# Designing a minibinder against a Tistrella cupin

The target was a cupin domain-containing protein from Tistrella, and the sequence used may be just one domain of it. The site spanned several of its β-strands and neighbouring loops, including proline-rich stretches near both ends of the chain.

Target sequence: MPAISLAAARAALDASSCDPTPPDGQQRPHILGHLGMGGAPQRHMLGVIRIPAGATTGFVERHDGGDELLLILAGRLVFTVHAPDGGAETVALGAGDLLLIPRGYAHGADILEDVEILFLTPEHGNTAWSDDPAHPPRH

Starting binder, 83 residues: SLQIYQMVFLTVKGTTKEEIKEEIMEYLRADLQEKFGGDKPIEITLKSFKLSKDKSEAYVYLIVKDADGKDKEMLILFNLEYQ

Modelled complex:
Amino acid sequence: MPAISLAAARAALDASSCDPTPPDGQQRPHILGHLGMGGAPQRHMLGVIRIPAGATTGFVERHDGGDELLLILAGRLVFTVHAPDGGAETVALGAGDLLLIPRGYAHGADILEDVEILFLTPEHGNTAWSDDPAHPPRH
Amino acid sequence: SLQIYQMVFLTVKGTTKEEIKEEIMEYLRADLQEKFGGDKPIEITLKSFKLSKDKSEAYVYLIVKDADGKDKEMLILFNLEYQ
């Protein structure tokens, strides 16, 4: 059973290289492993990511393959989740906070201070898009 | 995660960039039709396709016009595995 140092995983984000360079320059996540979860239709990926302030404004995600867990390791953000029935909840999060995102719930975040996040996300069925003409994928 | 792009793990048979690109686009047409199309065809405008030197990853930037005629801008990172 492998043990993983969070400090080492986070440091690996500093050494990442891109070939090709991503269109928006957003740093790619560092994948630590893949997990089977009971009752889930597919595996989840475990990883870490660093996201600069302002980088995700106007963007929305949805995970149809299962629930998502986020642990905020550093930074500050404002998170919004939309229930399928049209409800919306907004919450401020910082280091040490956990977020559980149900399958199928559209969600997004405004990053206020650069964040680092440990995530557990379904491998498949993920969708991300810009909902706002003022915030296309390019900066 | 809280990203502006989605990650996709895809197994491909192609060995050239053009073959890999076509397999990726075939996947995306079906996937995005299911996600955004309802009973009407979607429209996809490919803006950028980039393949890593070792061909392990691809980045796709596109616009999909959904069934209601609304534009959704997307970045997709493919993690590629070969048969």

Every structure and binding effect described here was computed, not measured. A script chose the mutations, all in the binder, and each mutant was built from and compared with the best design so far.

## The binder's sheet and N-terminus

K50V+K53Y was predicted to be strongly deleterious. Binder K50 in strand 2 had rested against target P20, and the backbone of loop residue K53 had hydrogen-bonded to target D19. The mutant could not be docked reliably, leaving the cause unclear.

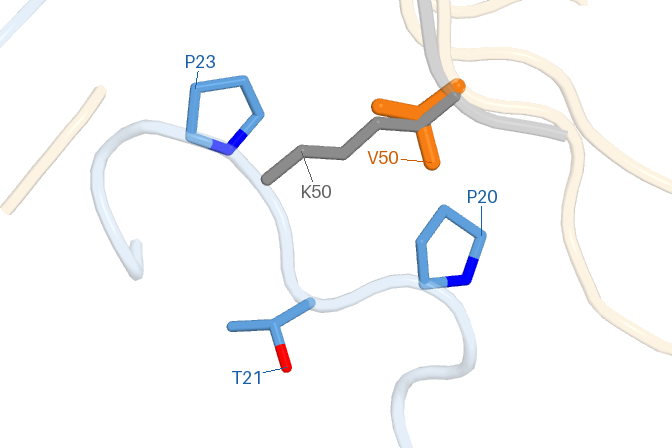
K50V overlaid on the earlier pose near target P20, T21 and P23, with the old side chain gray, the new one orange and target residues blue. Here and below, any dashes link polar atoms that lie close in one sampled model; only those that persist from model to model count as bonds in the text.

For S1E+Y59I, the predicted effect was also strongly deleterious, with no dependable pose. Binder S1 had made backbone hydrogen bonds to target E68 and T121, so a glutamate there may have been repelled by E68. In strand 3, isoleucine could not reproduce binder Y59's hydrogen bond to target R28.

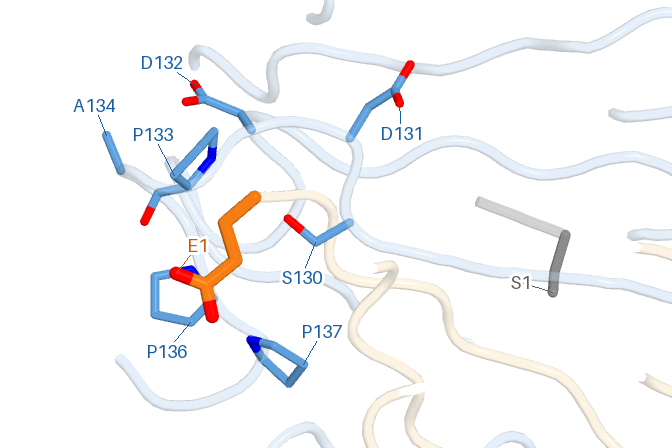
S1E overlaid on the earlier pose, with target S130, D131, D132 and P136.

F9V+D71E came out neutral in the prediction and was not kept. In strand 1, valine gave up binder F9's contact with target M45, while position 71 in strand 4 only grazed the target with either acid. The large ring at position 9 seemed dispensable.

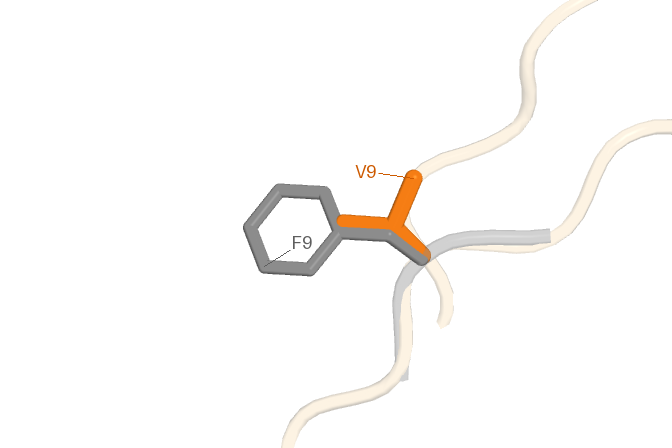
F9V with the old binder overlaid on the new pose and no target residue near enough to draw.

F9L+M74N was predicted to be strongly deleterious, and its placement was uncertain. Since valine had been tolerated at position 9, suspicion fell on M74N. Binder M74 in strand 4 had lain against target W129, whose indole ring should suit methionine better than a short polar amide.

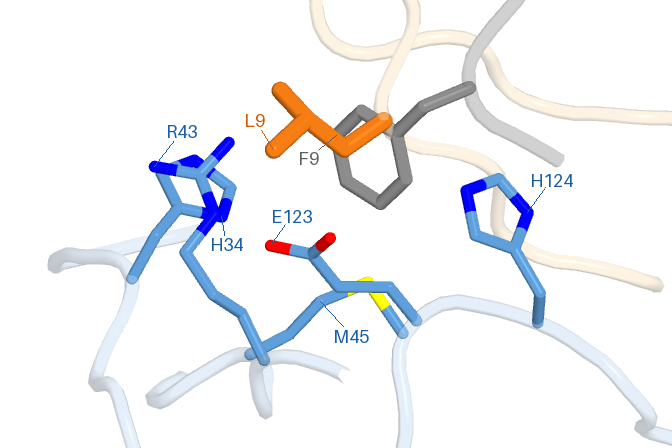
F9L with target H34, R43, M45, E123 and H124.

The prediction for L2Y+K50T was strongly deleterious, again without a trustworthy pose. Binder L2 had sat in a hydrophobic pocket formed by target L70, F79, A109 and I117, where tyrosine may have been too large and polar. However, K50 had now been replaced in two poor mutants, so its loss could also have mattered.

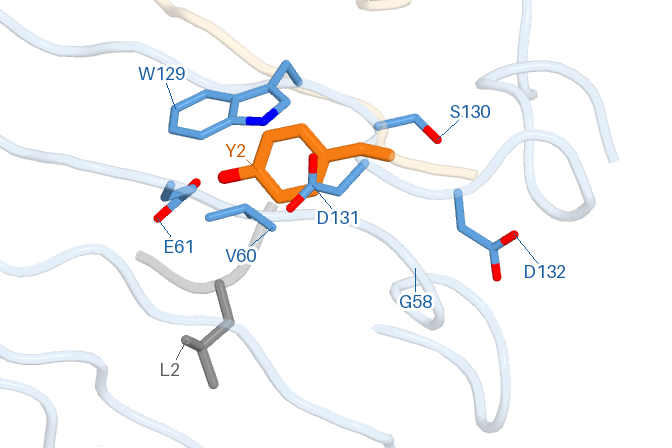
L2Y overlaid on the earlier pose, with target V60, E61, W129 and S130.

S1M+Q3L was predicted to be beneficial and became the best design so far. Binder M1 reached target P29, F119 and T121, with backbone hydrogen bonds to target E61 and E68. Binder L3 kept the backbone bond to E61 but lost the glutamine's contacts with target P29 and I49, while L2 gained target I51. Filling this greasy region with nonpolar side chains probably helped, though neither mutation was tested alone.

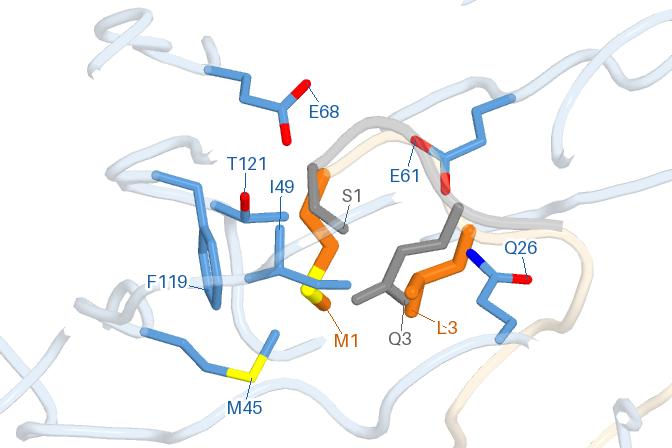
S1M+Q3L with target M45, I49, E61, E68, F119 and T121.

## Around target W129, Q26 and R28

F9H+K72E was predicted to be strongly deleterious and gave no reliable complex. Binder F9 had been touching target M45 and H124. In strand 4, binder K72 had lain along target W129 and formed a salt bridge with D131, so reversing its charge plausibly replaced attraction with repulsion.

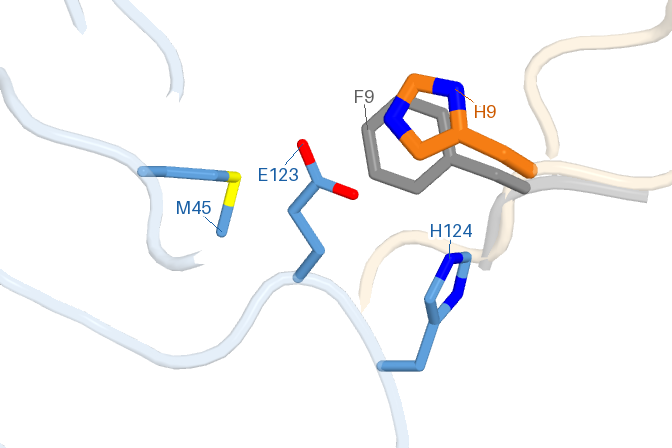
F9H overlaid on the earlier pose, with target M45, E123 and H124.

With I4F+K72F, the predicted effect was deleterious. In the N-terminal loop, binder F4 still met target Q26 and F59 and added P23, but lost target T56 and the backbone hydrogen bond to Q26. Binder F72 kept target W129 but could not form the salt bridge. Either lost polar interaction might explain the decline.

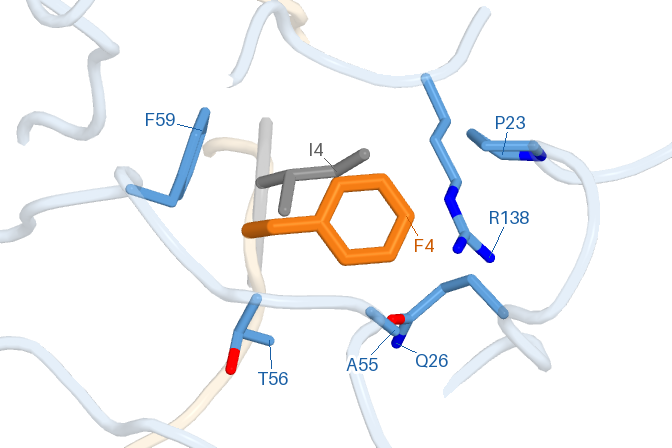
I4F with target P23, Q26, T56 and F59.

Y5E+L77N was also predicted to be deleterious. Binder position 5 traded its ring contact with target P23 for a hydrogen bond to Q26, and N77 in strand 4 lost leucine's light touch on target R28. Binder L75 also left P23, and E57 lost its salt bridge to R28. New hydrogen bonding apparently did not make up for these losses.

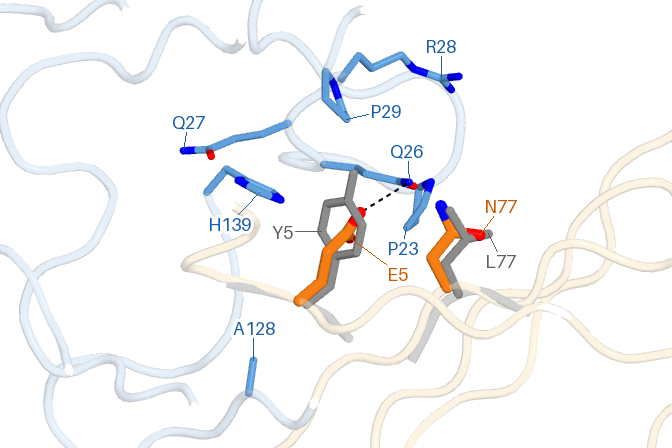
Y5E+L77N with target P23, Q26, Q27 and R28.

F9K+K72E was predicted to be strongly deleterious, with no convincing pose. Both mutants carrying K72E had now fared alike, consistent with a glutamate being unwelcome beside target D131. Each also put a polar residue near target M45, however, so the charge reversal was never isolated.

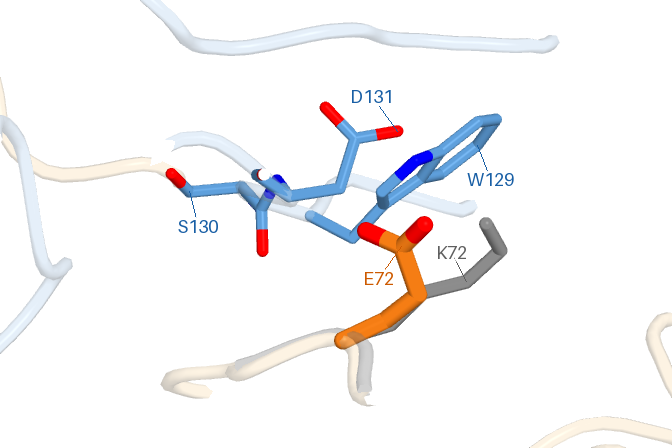
K72E overlaid on the earlier pose, with target W129, S130 and D131.

The calculation rated E57M+D71W neutral, and it was set aside. In strand 3, binder M57 replaced the salt bridge to target R28 with side-chain packing against that arginine, suggesting the charge pair was replaceable. Even tryptophan at binder position 71 only brushed target S130 and D131.

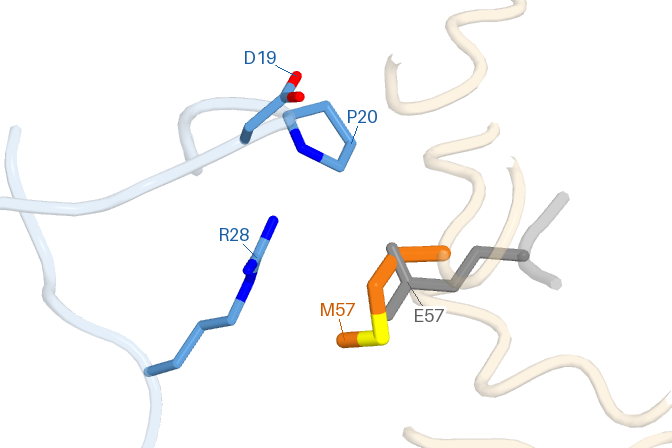
E57M with target D19, P20 and R28.

Y5K+L75I was predicted to be deleterious. Binder K5 made only glancing contacts where tyrosine had covered target P23. In strand 4, binder I75 kept target P137 but also let go of P23. As with Y5E+L77N, uncovering this proline was a plausible cost.

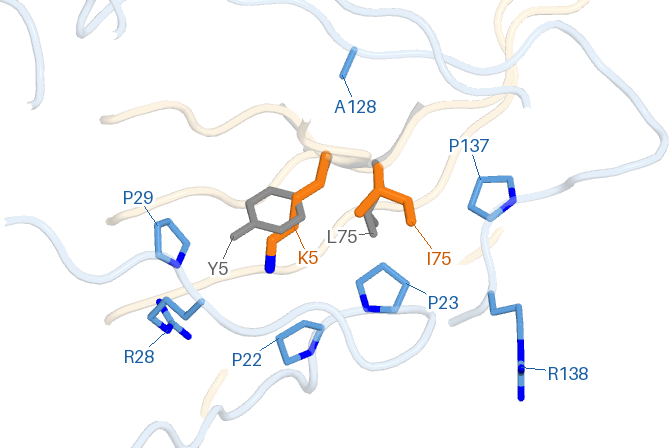
Y5K+L75I with target P22, P23, A128 and P137.

## The target's G125–D131 stretch

Q6F+K72L gave a deleterious prediction. In strand 1, binder F6 lay against target N126, T127 and A128 but lacked glutamine's hydrogen bond to the N126 backbone. Binder L72 touched target W129 and D131 without a salt bridge. Nonpolar contact seemed a poor substitute at one or both positions.

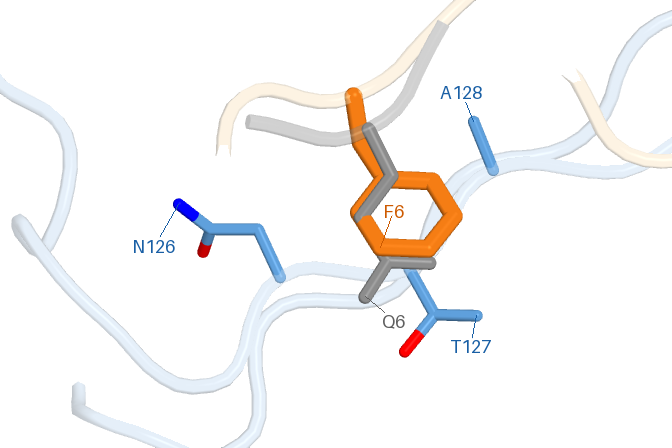
Q6F with target N126, T127 and A128.

M7Y+K35L was predicted to be strongly deleterious. Binder Y7 in strand 1 made fuller contact with target P29 and reached M45. In the helix, binder L35 still touched target T127 but lost the hydrogen bonds to T127 and R62. Those losses may have outweighed the added packing, or the tyrosine may have fitted badly.

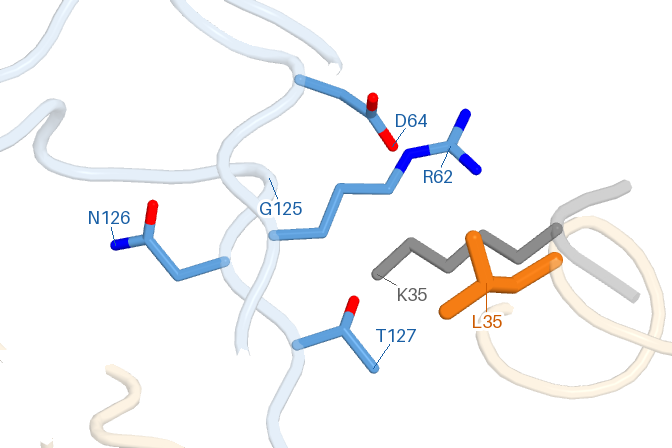
K35L with target R62, D64, N126 and T127.

For K35R+D71P, the prediction was deleterious. Binder R35 kept the lysine's interactions and added a salt bridge to target D64 and a hydrogen bond to the G125 backbone, while P71 stayed peripheral. The contacts did not explain the result, although proline may have strained strand 4 just before binder K72.

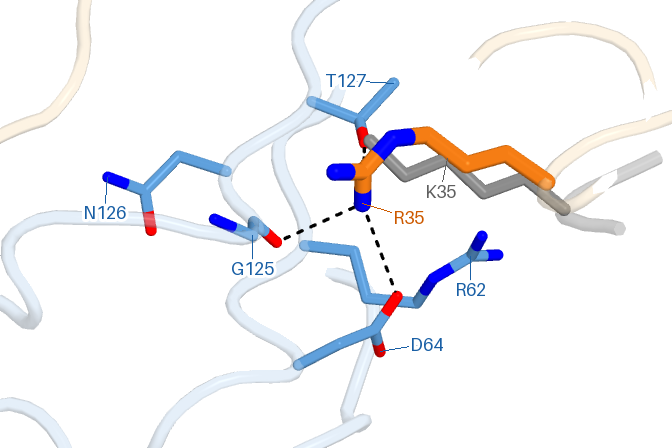
K35R with target R62, D64, G125 and T127.

## Target F59 and the proline-rich loops

I4K+L75E was predicted to be strongly deleterious, and the binder had no well-defined placement. Binder I4 had contacted target Q26, T56 and F59, while L75 had sat between target P23 and P137. Both mutations put charges on largely nonpolar surfaces, where shedding water is probably costly.

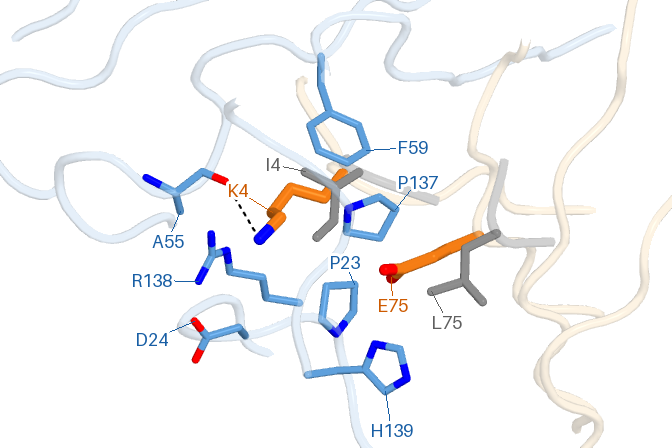
I4K+L75E with target P23, D24, F59 and P137.

I4P+E73W was predicted to be strongly beneficial and was carried forward. Binder P4 retained only target F59, giving up T56 and Q26 along with the backbone hydrogen bond. In strand 4, binder W73 kept the backbone pairing with target S130 and the contacts with P136 and P137, and added packing against S130. An aromatic ring likely suited these prolines better than glutamate, and P4 may have stiffened the binder's loop, but the two effects could not be separated.

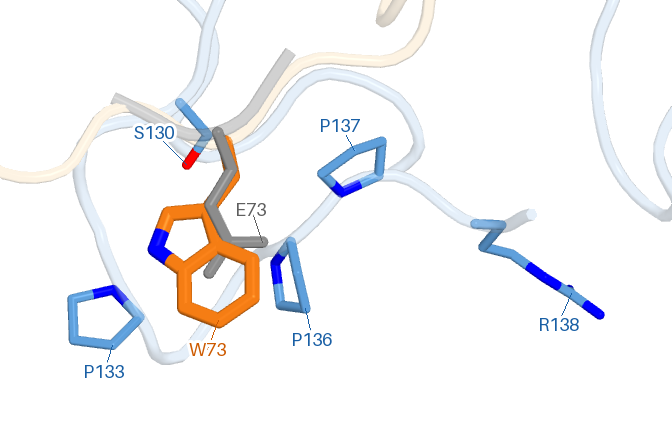
E73W with target S130, P133, P136 and P137.

The predicted effect of F36L+M74Q was strongly deleterious, with no credible pose. Binder F36 in the helix and M74 had both leaned on target W129, and F36 also touched T127. Together with F9L+M74N, this suggested that a polar amide at position 74 was unsuitable, though the lost ring at 36 may have contributed.

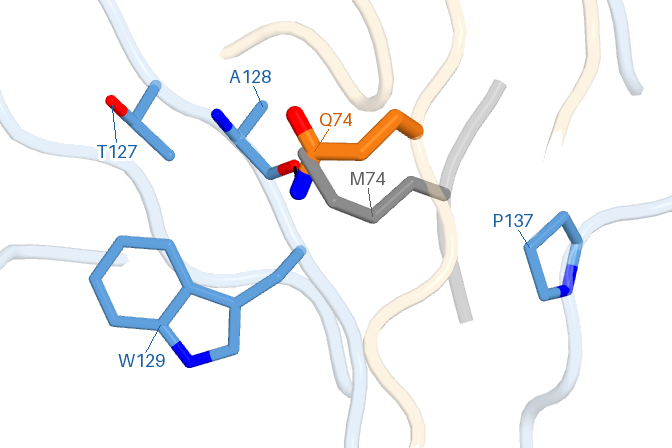
M74Q with target T127, A128, W129 and P137.

W73Y+L77I was predicted to be beneficial and was kept. Binder Y73 preserved the backbone pairing with target S130 and its contact with P136, exchanging P137 for D132 and P133. Binder I77 shifted from target R28 to P23, and L75 regained P23. Better coverage of both proline-rich loops may have outweighed the loss of binder Y59's hydrogen bond to target R28.

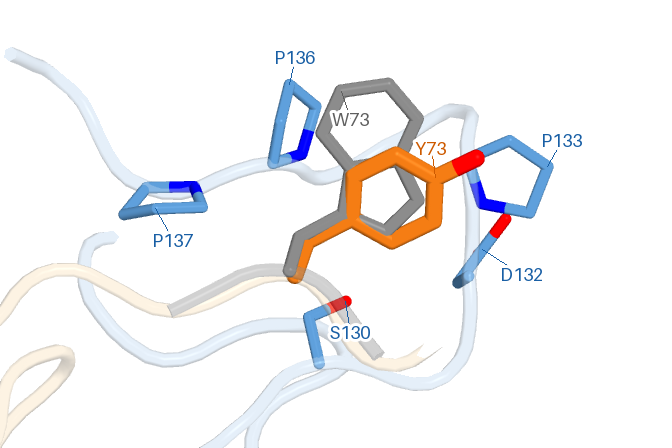
W73Y with target S130, D132, P133, P136 and P137.

## What the predictions favor at this site

That last mutant was the best design overall. It carried S1M+Q3L+I4P+E73Y+L77I, had a confidently modelled interface, and was predicted to bind far better than the start.

Final binder: MLLPYQMVFLTVKGTTKEEIKEEIMEYLRADLQEKFGGDKPIEITLKSFKLSKDKSEAYVYLIVKDADGKDKYMLIIFNLEYQ

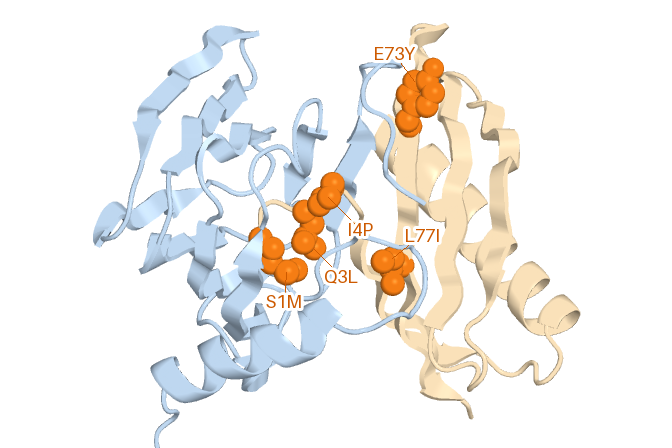
The final complex, with the target pale blue, the binder pale orange and side chains that differ from the start as orange spheres.

The predictions favored a nonpolar binder N-terminus: M1 against target P29 and F119, L2 in the pocket of target L70, F79, A109 and I117, L3 by target I49, and P4 on target F59. Its backbone supplied hydrogen bonds to target E61 and E68.

Along the target's C-terminal stretch, they favored hydrogen-bonding side chains at binder 6 and 35 for target N126 and T127, hydrophobic F36 and M74 against target W129, and a positive residue at binder 72 for target D131. The target's proline-rich loops were best matched by an aromatic ring at binder 73 and aliphatic side chains at 75 and 77, with binder Y5 and Y59 retained nearby.

Because mutations came in pairs, these position-level preferences remain inferences. The changes to avoid appeared to be charges at binder 1, 4, 5 or 75, tyrosine at 2, polar amides at 74, and loss of the positive charge at 72. Binder 9, 57 and 71 tolerated some substitutions, but with no predicted gain.